The surface covered by this nanobody was mostly helical, a patch where hydrophobic side chains lay among acidic ones and a few lysines, with loops at its edge. It belonged to a response regulator receiver protein from an unclassified Acidocella, and our sequence may represent just one domain.

Here is the target: MPKKNKSISKSTPLRILIAEDMASIAHLLCDVLKETGYDVVGPVATCVDAAKLVASSQLDAALLDIHLTDGTSYSLAASLVAQNLPFAFMSGDGAGYLPPEFCDRPTIGKPMSFDALLKMVEMLCASSMAGSPESKKIGI

And here is the starting nanobody: DVQLQESGGGLVQAGGSLRLSCAASGSISSFIAMGWWRQAPGKEREFVARIMRSGPTALADSVKGRFTISIDSAENTLALQMNRLKPEDTAVYYCFAINSGRYWGQGTQVTVSS

In silico complex, binder last:
């Protein structure tokens, strides 16, 4: 029954969750993503609020600051893994100190360029469409 | 300093076509994304279309199937082909581009008469 049909064209906005506790960074990320045709869910500054949005929204990808107002985002990330929702961490220290269960997750360093942001979101959304372990590592 | 200049706007009857162009003062290959937004009188700006340097495109649902976005590397321009135009497509169309900065053109008027 697997048919085809997938639309190659991305006419419907892809929905990106942003969990980031610094308002100036959150606004800039939202502006750039919206300008390039993505829909932003959030932004939110806490893991609790992010979890509510994950439960109530259709999402294509997420960007998670490692440190949010109410703690680290690792429990939230584990729930995204369980749902096969692609995500990347945002970190001032790069990927060097992730827990073992997340050591292969994509990470964007802070401060981030618009190029790094847009490339990461594009890769996350492409891997969501692939739905396969072989398209798994989005080596950043 | 990057400058973007739109051209190709005008008056057209419903069902007609127009092609907008956006010329950049620098090399268009330096941008990671380019696209079009529009603003109708009394309304908020709305996204129309964007193309990534890597190739992927996105279009608003309201224009899907009617508009096509492309880059002409030889002419160093971004283009928006607009077919089957409707009166609700009447707006000022703005080109935008992104690299380390974010840049906007001054806009070109498109008017679609019924």
């Amino acid at each position: 029954m697997p048919k085809k049909n997938k639309s190659i064209s991305k006419s419907t906005p892809l929905r990106i969750l942003i969990a980031e506790d610094m308002a100036s960074i959150a606004h800039l990320l939202c502006d750039v993503l919206k300008e390039t045709g993505y829909d932003v869910v959030g932004p939110v500054a806490t893991c609790v609020d992010a979890a509510k949005l994950v439960a109530s929204s259709q999402l294509d990808a997420a960007l998670l600051d490692i440190h949010l107002t109410d703690g680290t985002s690792y429990s939230l990330a584990a729930s995204l893994v369980a749902q096969n929702l692609p995500f990347a961490f945002m970190s001032g220290d790069g990927a060097g100190y992730l827990p073992p269960e997340f050591c292969d997750r994509p990470t964007i360093g802070k401060p981030m360029s618009f190029d790094a942001l847009l490339k990461m979101v594009e890769m996350l959304c492409a891997s969501s469409m692939a739905g396969s372990p072989e398209s798994k590592k989005i080596g950043i | 300093d990057v400058q973007l200049q739109e051209s190709g706007g005008g008056l057209v009857q419903a069902g007609g076509s127009l092609r907008l162009s956006c010329a950049a003062s620098g090399s268009i290959s330096s941008f990671i994304a380019m696209g079009w937004w529009r603003q109708a009188p009394g309304k908020e700006r709305e996204f129309v279309a964007r193309i990534m340097r890597s190739g992927p495109t996105a279009l608003a649902d309201s224009v899907k199937g009617r508009f096509t976005i492309s880059i002409d590397s030889a002419e160093n321009t971004l283009a928006l082909q607009m077919n089957r135009l409707k009166p609700e497509d009447t707006a000022v169309y703005y080109c935008f581009a992104i690299n380390s900065g974010r840049y906007w053109g001054q806009g070109t008027q498109v008017t679609v008469s019924s």

Nothing you will see was measured in an assay: the structures were predicted, and a computed assessment of each interface decided the outcome. Residues are numbered sequentially along each chain, without an antibody numbering scheme.

Let's get our bearings. On one helical stretch of the target, Asp31 and Glu35 formed salt bridges with the binder's Arg102, while Glu35 and Thr36 met the binder's Trp37, Phe47, Arg50, Phe96 and Trp104. On another, the target's Phe114, Asp115, Leu118 and Glu122 faced the binder's Ile32, Met52, Arg53, Pro56 and Ile98.

A script chose the mutations. Each variant was built on, and compared with, the best design so far, which I'll call the incumbent.

## Variant 1: A58S and G101V

We began with A58S in CDR2 and G101V in CDR3, and predicted binding was greatly reduced. The binder's Ala58 had made no consistent contact, and Gly101 had only grazed the target's Phe114. The variant could not be placed reliably on the target, so there were no new contacts to inspect. A branched valine may have strained a loop shaped around glycine, but we cannot separate the two mutations.

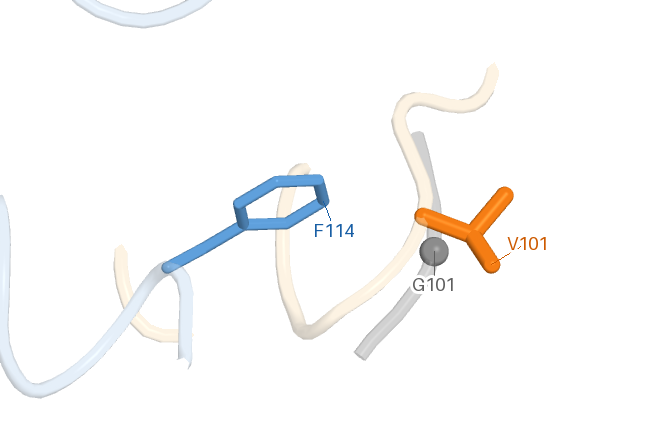
G101V is overlaid on the earlier design's pose, with the old side chain in gray, the new one in orange and the target's Phe114 in blue. Dashes in these pictures mark polar contacts in a single prediction; the text follows the consensus of the predictions, so the two can differ.

## Variant 2: R50E and G101F

R50E in CDR2, combined with G101F, scored far below the incumbent. The binder's Arg50 had rested against the target's Thr36 and hydrogen-bonded to its backbone. Glutamate cannot donate that bond, and it brings negative charge toward the target's Glu35. That could explain why no dependable complex emerged, although replacing Gly101 with a bulky ring may also have mattered.

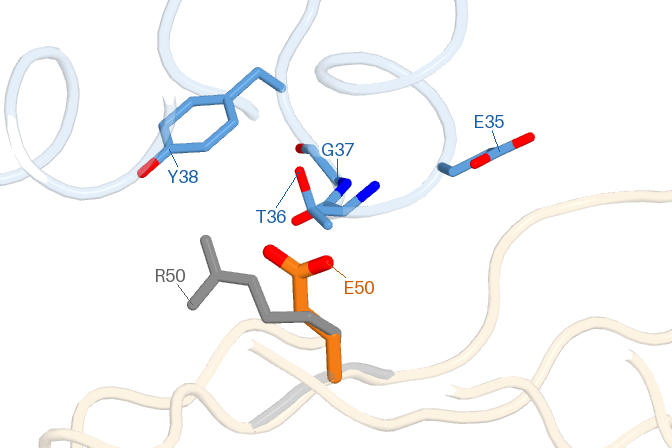
R50E is laid over the earlier pose beside target residues Glu35, Thr36, Gly37 and Tyr38.

## Variant 3: S54E and S100P

Next came S54E in CDR2 and S100P in CDR3, with a large reduction in predicted binding. The binder's serines had been marginal contacts, Ser54 near the target's Glu122 and Ser100 near its Phe114, so lost contacts hardly explain the uncertain placement that followed. Perhaps the new glutamate repelled Glu122, or proline bent the loop unfavorably.

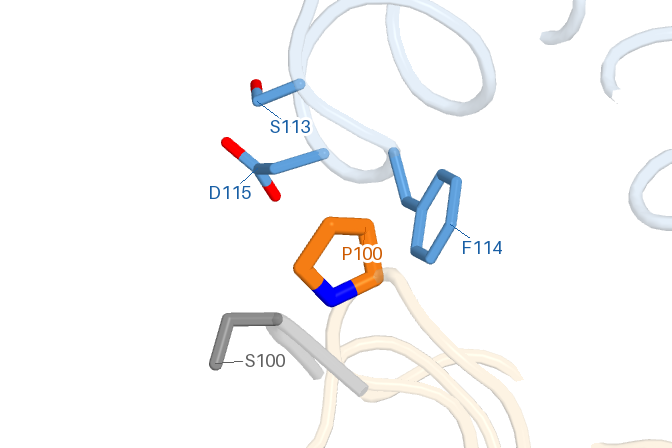
S100P appears on the earlier pose with the target's Ser113, Phe114 and Asp115.

## Variant 4: F96M and I98L

With F96M and I98L, both in CDR3, the design scored far below the incumbent. The binder's Phe96 had lain against the target's Glu35 and Thr36, and Ile98 against its Phe114. Both replacements stayed hydrophobic, yet the model found no convincing arrangement. I would infer that shape mattered at one or both sites: methionine lacks the flat ring, and leucine branches at a different carbon.

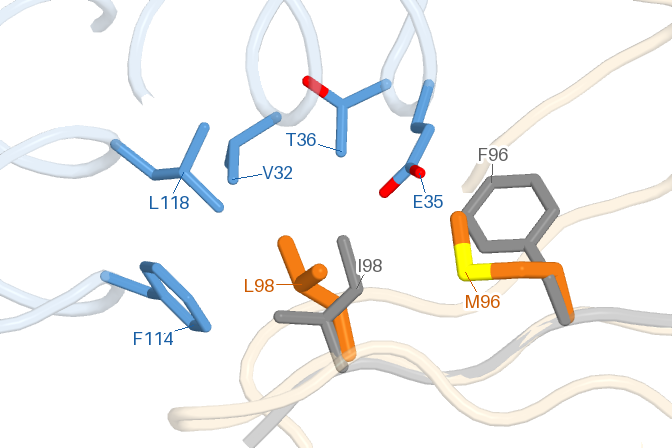
I98L and F96M are superimposed on the earlier pose near the target's Glu35, Thr36, Phe114 and Leu118.

## Variant 5: A33P and S100I

Predicted binding was sharply reduced by A33P in CDR1 together with S100I. The binder's Ala33 had just brushed the target's Thr36 and Leu118, and Ser100 its Phe114. The variant's position on the target was unresolved. Proline removes a backbone hydrogen-bond donor and might have disturbed the end of CDR1, but such light contacts cannot settle the cause.

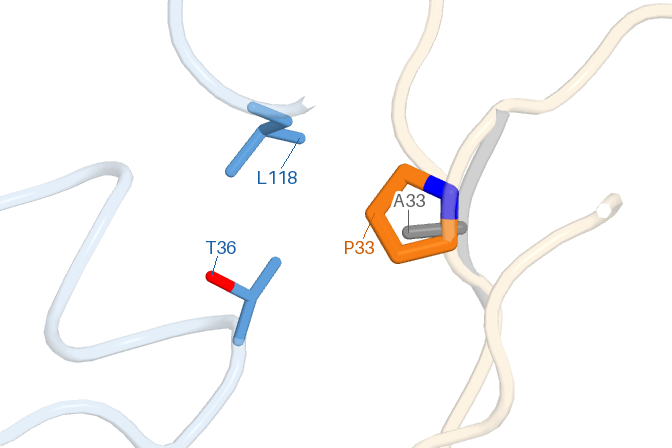
A33P is drawn on the earlier pose next to the target's Thr36 and Leu118.

## Variant 6: L59M and R102W

The pairing of L59M in CDR2 with R102W in CDR3 scored well below the incumbent, a large drop. The binder's Leu59 had no lasting contact, whereas Arg102 had bridged to the target's Asp31 and Glu35 while leaning on Phe114. Tryptophan offers a broad ring but no charge to answer those acids. Losing the salt bridges is my likelier explanation for the lack of a reliable complex, though R102W was never tried alone.

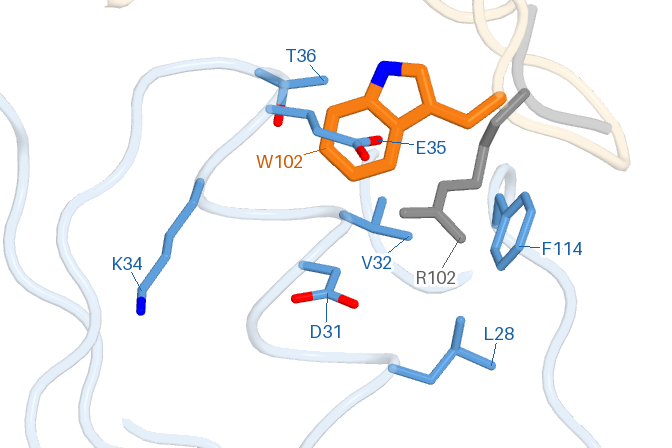
R102W is set on the earlier pose among target residues including Asp31, Glu35 and Phe114.

## Variant 7: S54Y and L59Y

Two tyrosines entered CDR2 through S54Y and L59Y, and predicted binding was heavily reduced. Of the binder residues replaced, only Ser54 had approached the target, lightly, at Glu122. The variant had no trustworthy docking position. A large ring may have crowded that edge, but the contacts leave the question open.

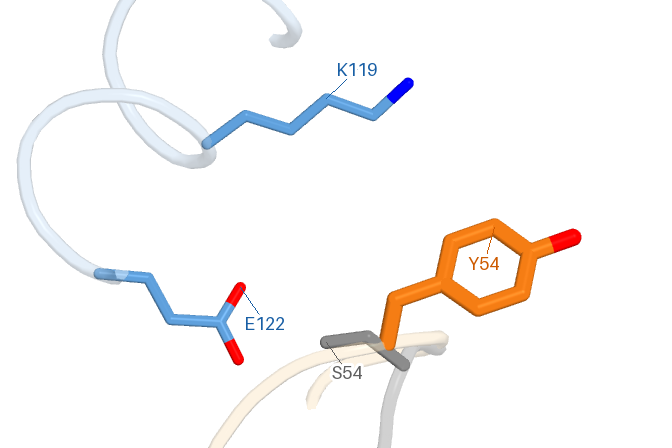
S54Y is overlaid on the earlier pose by the target's Lys119 and Glu122.

## Variant 8: R50D

R50D, on its own, scored far below the incumbent. Here we can assign the effect to one position. Aspartate is short, negative and unable to reproduce the hydrogen bond from the binder's Arg50 to the backbone of the target's Thr36. The model could no longer seat the nanobody with confidence, which suggests that arginine's reach, charge or hydrogen bonding helped hold it there.

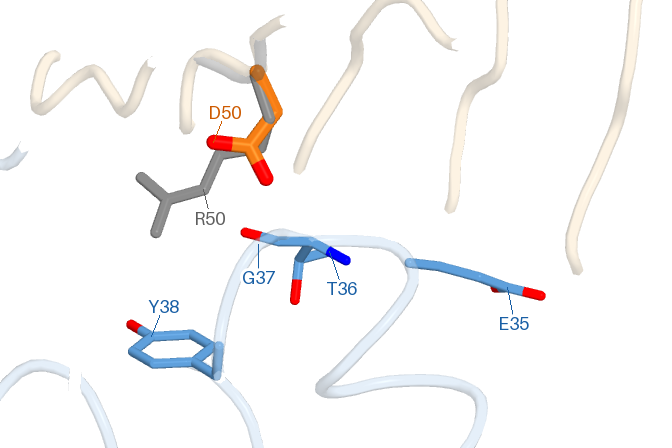
R50D is shown on the earlier pose facing the target's Glu35, Thr36, Gly37 and Tyr38.

## Variant 9: I32F and M52Q

I32F in CDR1 and M52Q in CDR2 brought a large reduction in predicted binding. The binder's Ile32 had nestled against the target's Phe114, Asp115 and Leu118, and Met52 had also touched Leu118. No credible complex was obtained. Polar glutamine may have been a poor partner for that leucine, or the rigid phenylalanine may not have fitted; either could have been responsible.

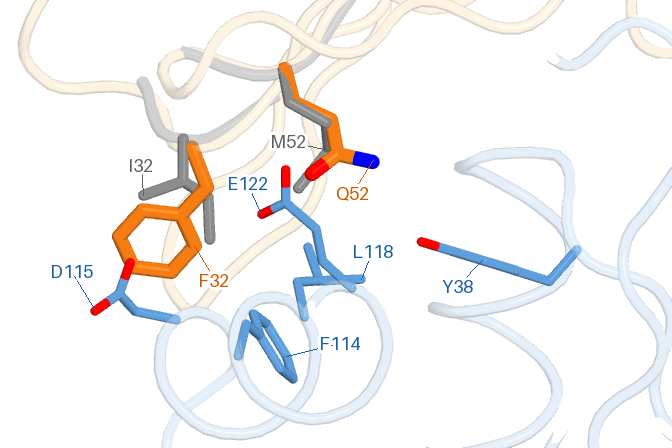
I32F and M52Q are laid on the earlier pose near the target's Phe114, Asp115, Leu118 and Glu122.

## Variant 10: M52F and N99D

M52F, with N99D in CDR3, scored above the incumbent. Where the binder's Met52 had reached only the target's Leu118, Phe52 also met Thr36 and Glu122, spanning both helical stretches. Binder residue 99 skimmed the target's Phe114 before and after. The ring's broader coverage is a plausible reason for the gain, but neither mutation was isolated. Both were carried forward in the new incumbent.

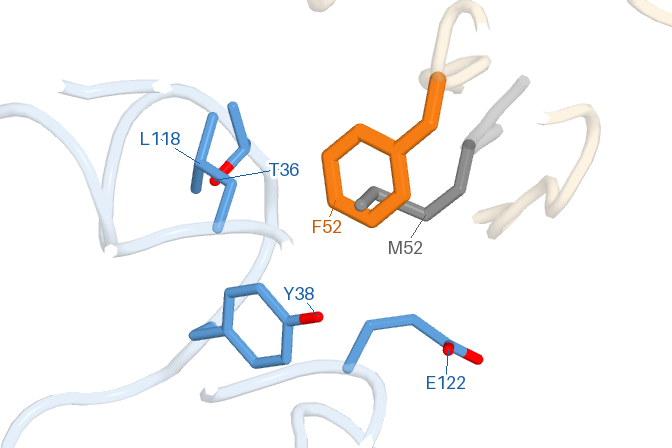
M52F is seen with the target's Thr36, Tyr38, Leu118 and Glu122.

## Variant 11: F52L and F96K

When F52L was combined with F96K, predicted binding was reduced. The binder's Leu52 kept contact with the target's Glu122 but lost Thr36 and Leu118. Lys96 gained a salt bridge to Glu35 and gave up Thr36. Nearby, the binder's Trp37 picked up the target's Lys34, while Phe47 lost Thr36 and Trp104 lost Glu35. It seems the new charge pair could not repay the lost packing, and the incumbent stayed.

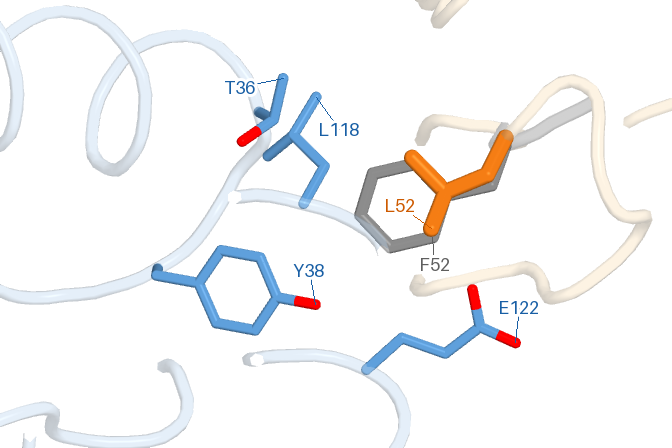
F52L is pictured beside the target's Thr36, Tyr38, Leu118 and Glu122.

## Variant 12: G101N

The single mutation G101N scored below the incumbent. The binder's Asn101 only grazed the target's Phe114, just as glycine had, so the contacts don't explain the decline. A small change in the loop's preferred shape is conceivable. This variant was set aside.

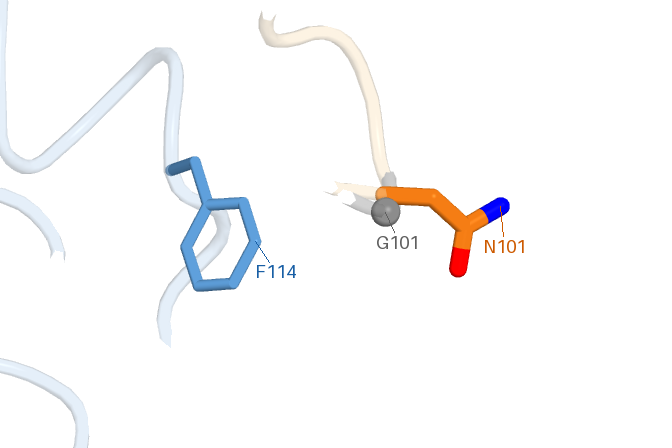
G101N is shown near the target's Phe114.

## Variant 13: F96R

F96R alone left predicted binding greatly reduced. You might expect arginine to suit the target's Glu35, but the binder's Phe96 had provided a flat surface against both Glu35 and Thr36, and the variant had no reliable placement. Methionine and lysine at this position had also appeared in lower-scoring designs. Together, these results suggest that the ring's fit counted for more than a complementary charge.

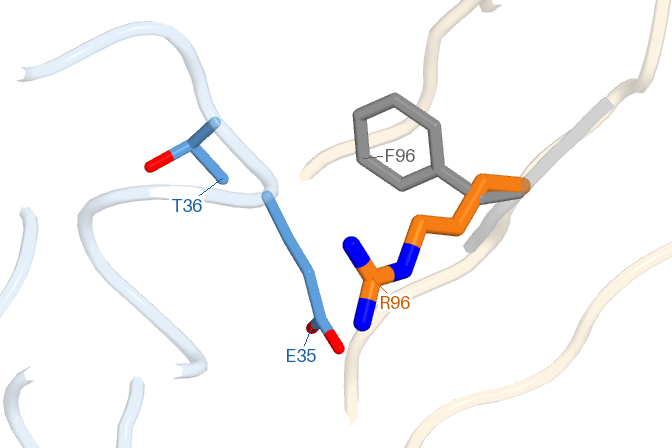
F96R is superimposed on the earlier pose at the target's Glu35 and Thr36.

## Variant 14: R50Y and F52Y

The variant carrying R50Y and F52Y scored far below the incumbent. The binder's Arg50 and Phe52 had both touched the target's Thr36, with Phe52 extending to Leu118 and Glu122. With tyrosines there, the model could not settle on a complex. Removing Arg50 may have been enough, given what R50D did, so we learn little about the extra hydroxyl at position 52.

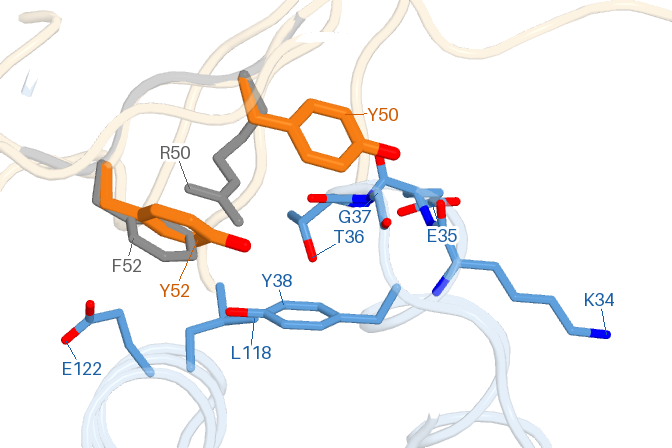
F52Y and R50Y are overlaid on the earlier pose around target residues including Thr36, Tyr38, Leu118 and Glu122.

## Variant 15: P56S

With P56S in CDR2, predicted binding was improved. The binder's Pro56 had simply rested against the target's Glu122, whereas Ser56 hydrogen-bonded to it. Proline has no donor to offer a carboxylate, so a small polar residue plausibly suited this edge better, and a freer backbone may have helped too. This variant became the incumbent.

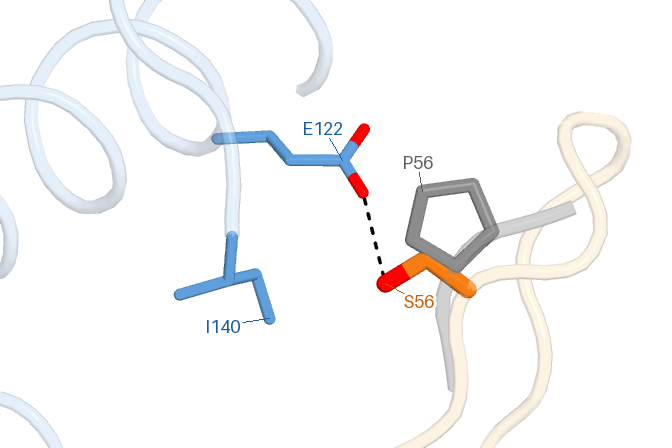
P56S is drawn with the target's Glu122 and Ile140.

## Variant 16: I98P and D99W

I98P and D99W, neighbors in CDR3, scored a long way below the incumbent. The binder's Ile98 had pressed against the target's Phe114, which Asp99 had only brushed. The variant's orientation was uncertain. Proline could have both shortened the hydrophobic contact and distorted the loop, while tryptophan added considerable bulk, and we cannot apportion the loss.

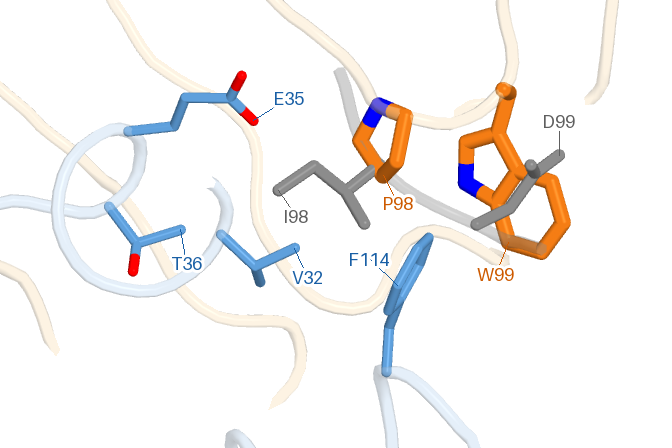
I98P and D99W are placed on the earlier pose near the target's Val32, Glu35, Thr36 and Phe114.

## Variant 17: I32R

Predicted binding was drastically reduced by I32R. The binder's Ile32 had covered the target's Phe114, Asp115 and Leu118, and no dependable complex formed in the model with arginine there. Although Asp115 was a potential partner, I would infer that a charged group fitted poorly beside the two hydrophobic residues and near the target's Lys119.

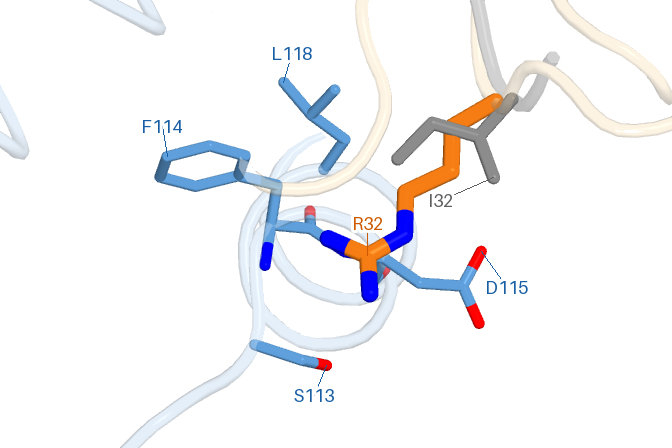
I32R is laid over the earlier pose by the target's Ser113, Phe114, Asp115 and Leu118.

## Variant 18: I32Y and G101N

I32Y together with G101N scored above the incumbent. The binder's Tyr32 kept the target's Asp115 and Leu118, let go of Phe114, reached Lys119 and hydrogen-bonded to Glu122. The binder's Ile98 gained contact with Leu118, Ser56 lost its bond to Glu122, and Asn101 still only skimmed Phe114.

Because G101N alone had scored lower in an earlier background, tyrosine is the likelier source of the gain. It offers an uncharged ring with a donor at its tip, which the phenylalanine tried alongside M52Q lacked. Both mutations were kept.

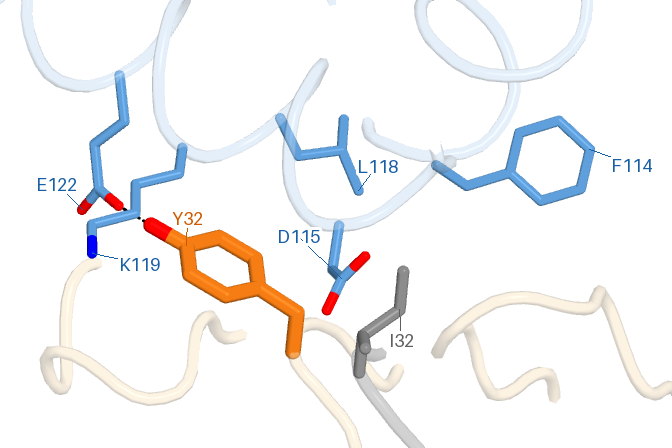
I32Y is shown with the target's Phe114, Asp115, Leu118, Lys119 and Glu122.

## What the predictions favored

That last variant was the best overall. It carried I32Y, M52F, P56S, N99D and G101N, and it scored far above the starting design, with a confidently predicted interface.

Here is its sequence: DVQLQESGGGLVQAGGSLRLSCAASGSISSFYAMGWWRQAPGKEREFVARIFRSGSTALADSVKGRFTISIDSAENTLALQMNRLKPEDTAVYYCFAIDSNRYWGQGTQVTVSS

In this final model, the binder's Phe52 lay against the target's Thr36, Tyr38 and Glu122. The binder's Ser54 hydrogen-bonded to Glu122, Asp99 made a backbone-to-backbone hydrogen bond with Asp115, and Asp61 touched the target's Ser11.

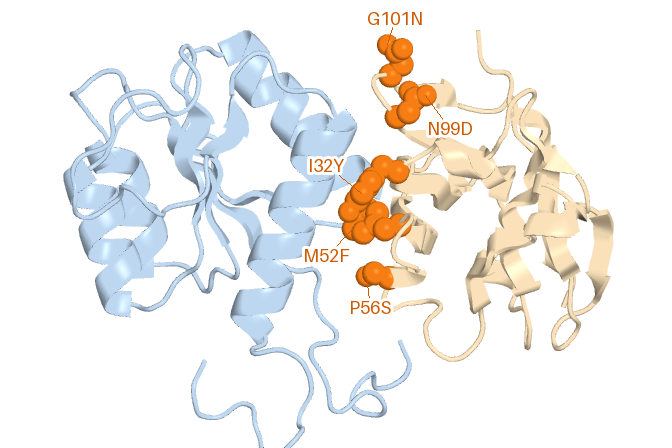
The whole final complex shows the target in pale blue, the binder in pale orange and the side chains that differ from the start as orange spheres.

So what did this target want? Around its Asp31, Glu35 and Thr36, the predictions favored a binder with Arg50 donating to the backbone, Arg102 pairing with the acids, and a flat ring at 96, supported by the framework's Trp37, Phe47 and Trp104, which were never varied. From the target's Phe114 to Glu122, they favored hydrophobic coverage with well-placed hydrogen-bond donors: the binder's Tyr32, Phe52 and Ile98, with small serines at 54 and 56.

The clearest things to avoid were an acid at binder position 50 and arginine at 32 or 96. Paired mutations argued more tentatively against removing Arg102, shrinking Phe52, or putting proline at 33, 98 or 100. Acidic as this surface was, the predictions favored keeping the existing arginines and extending the fit with uncharged side chains over adding positive charge.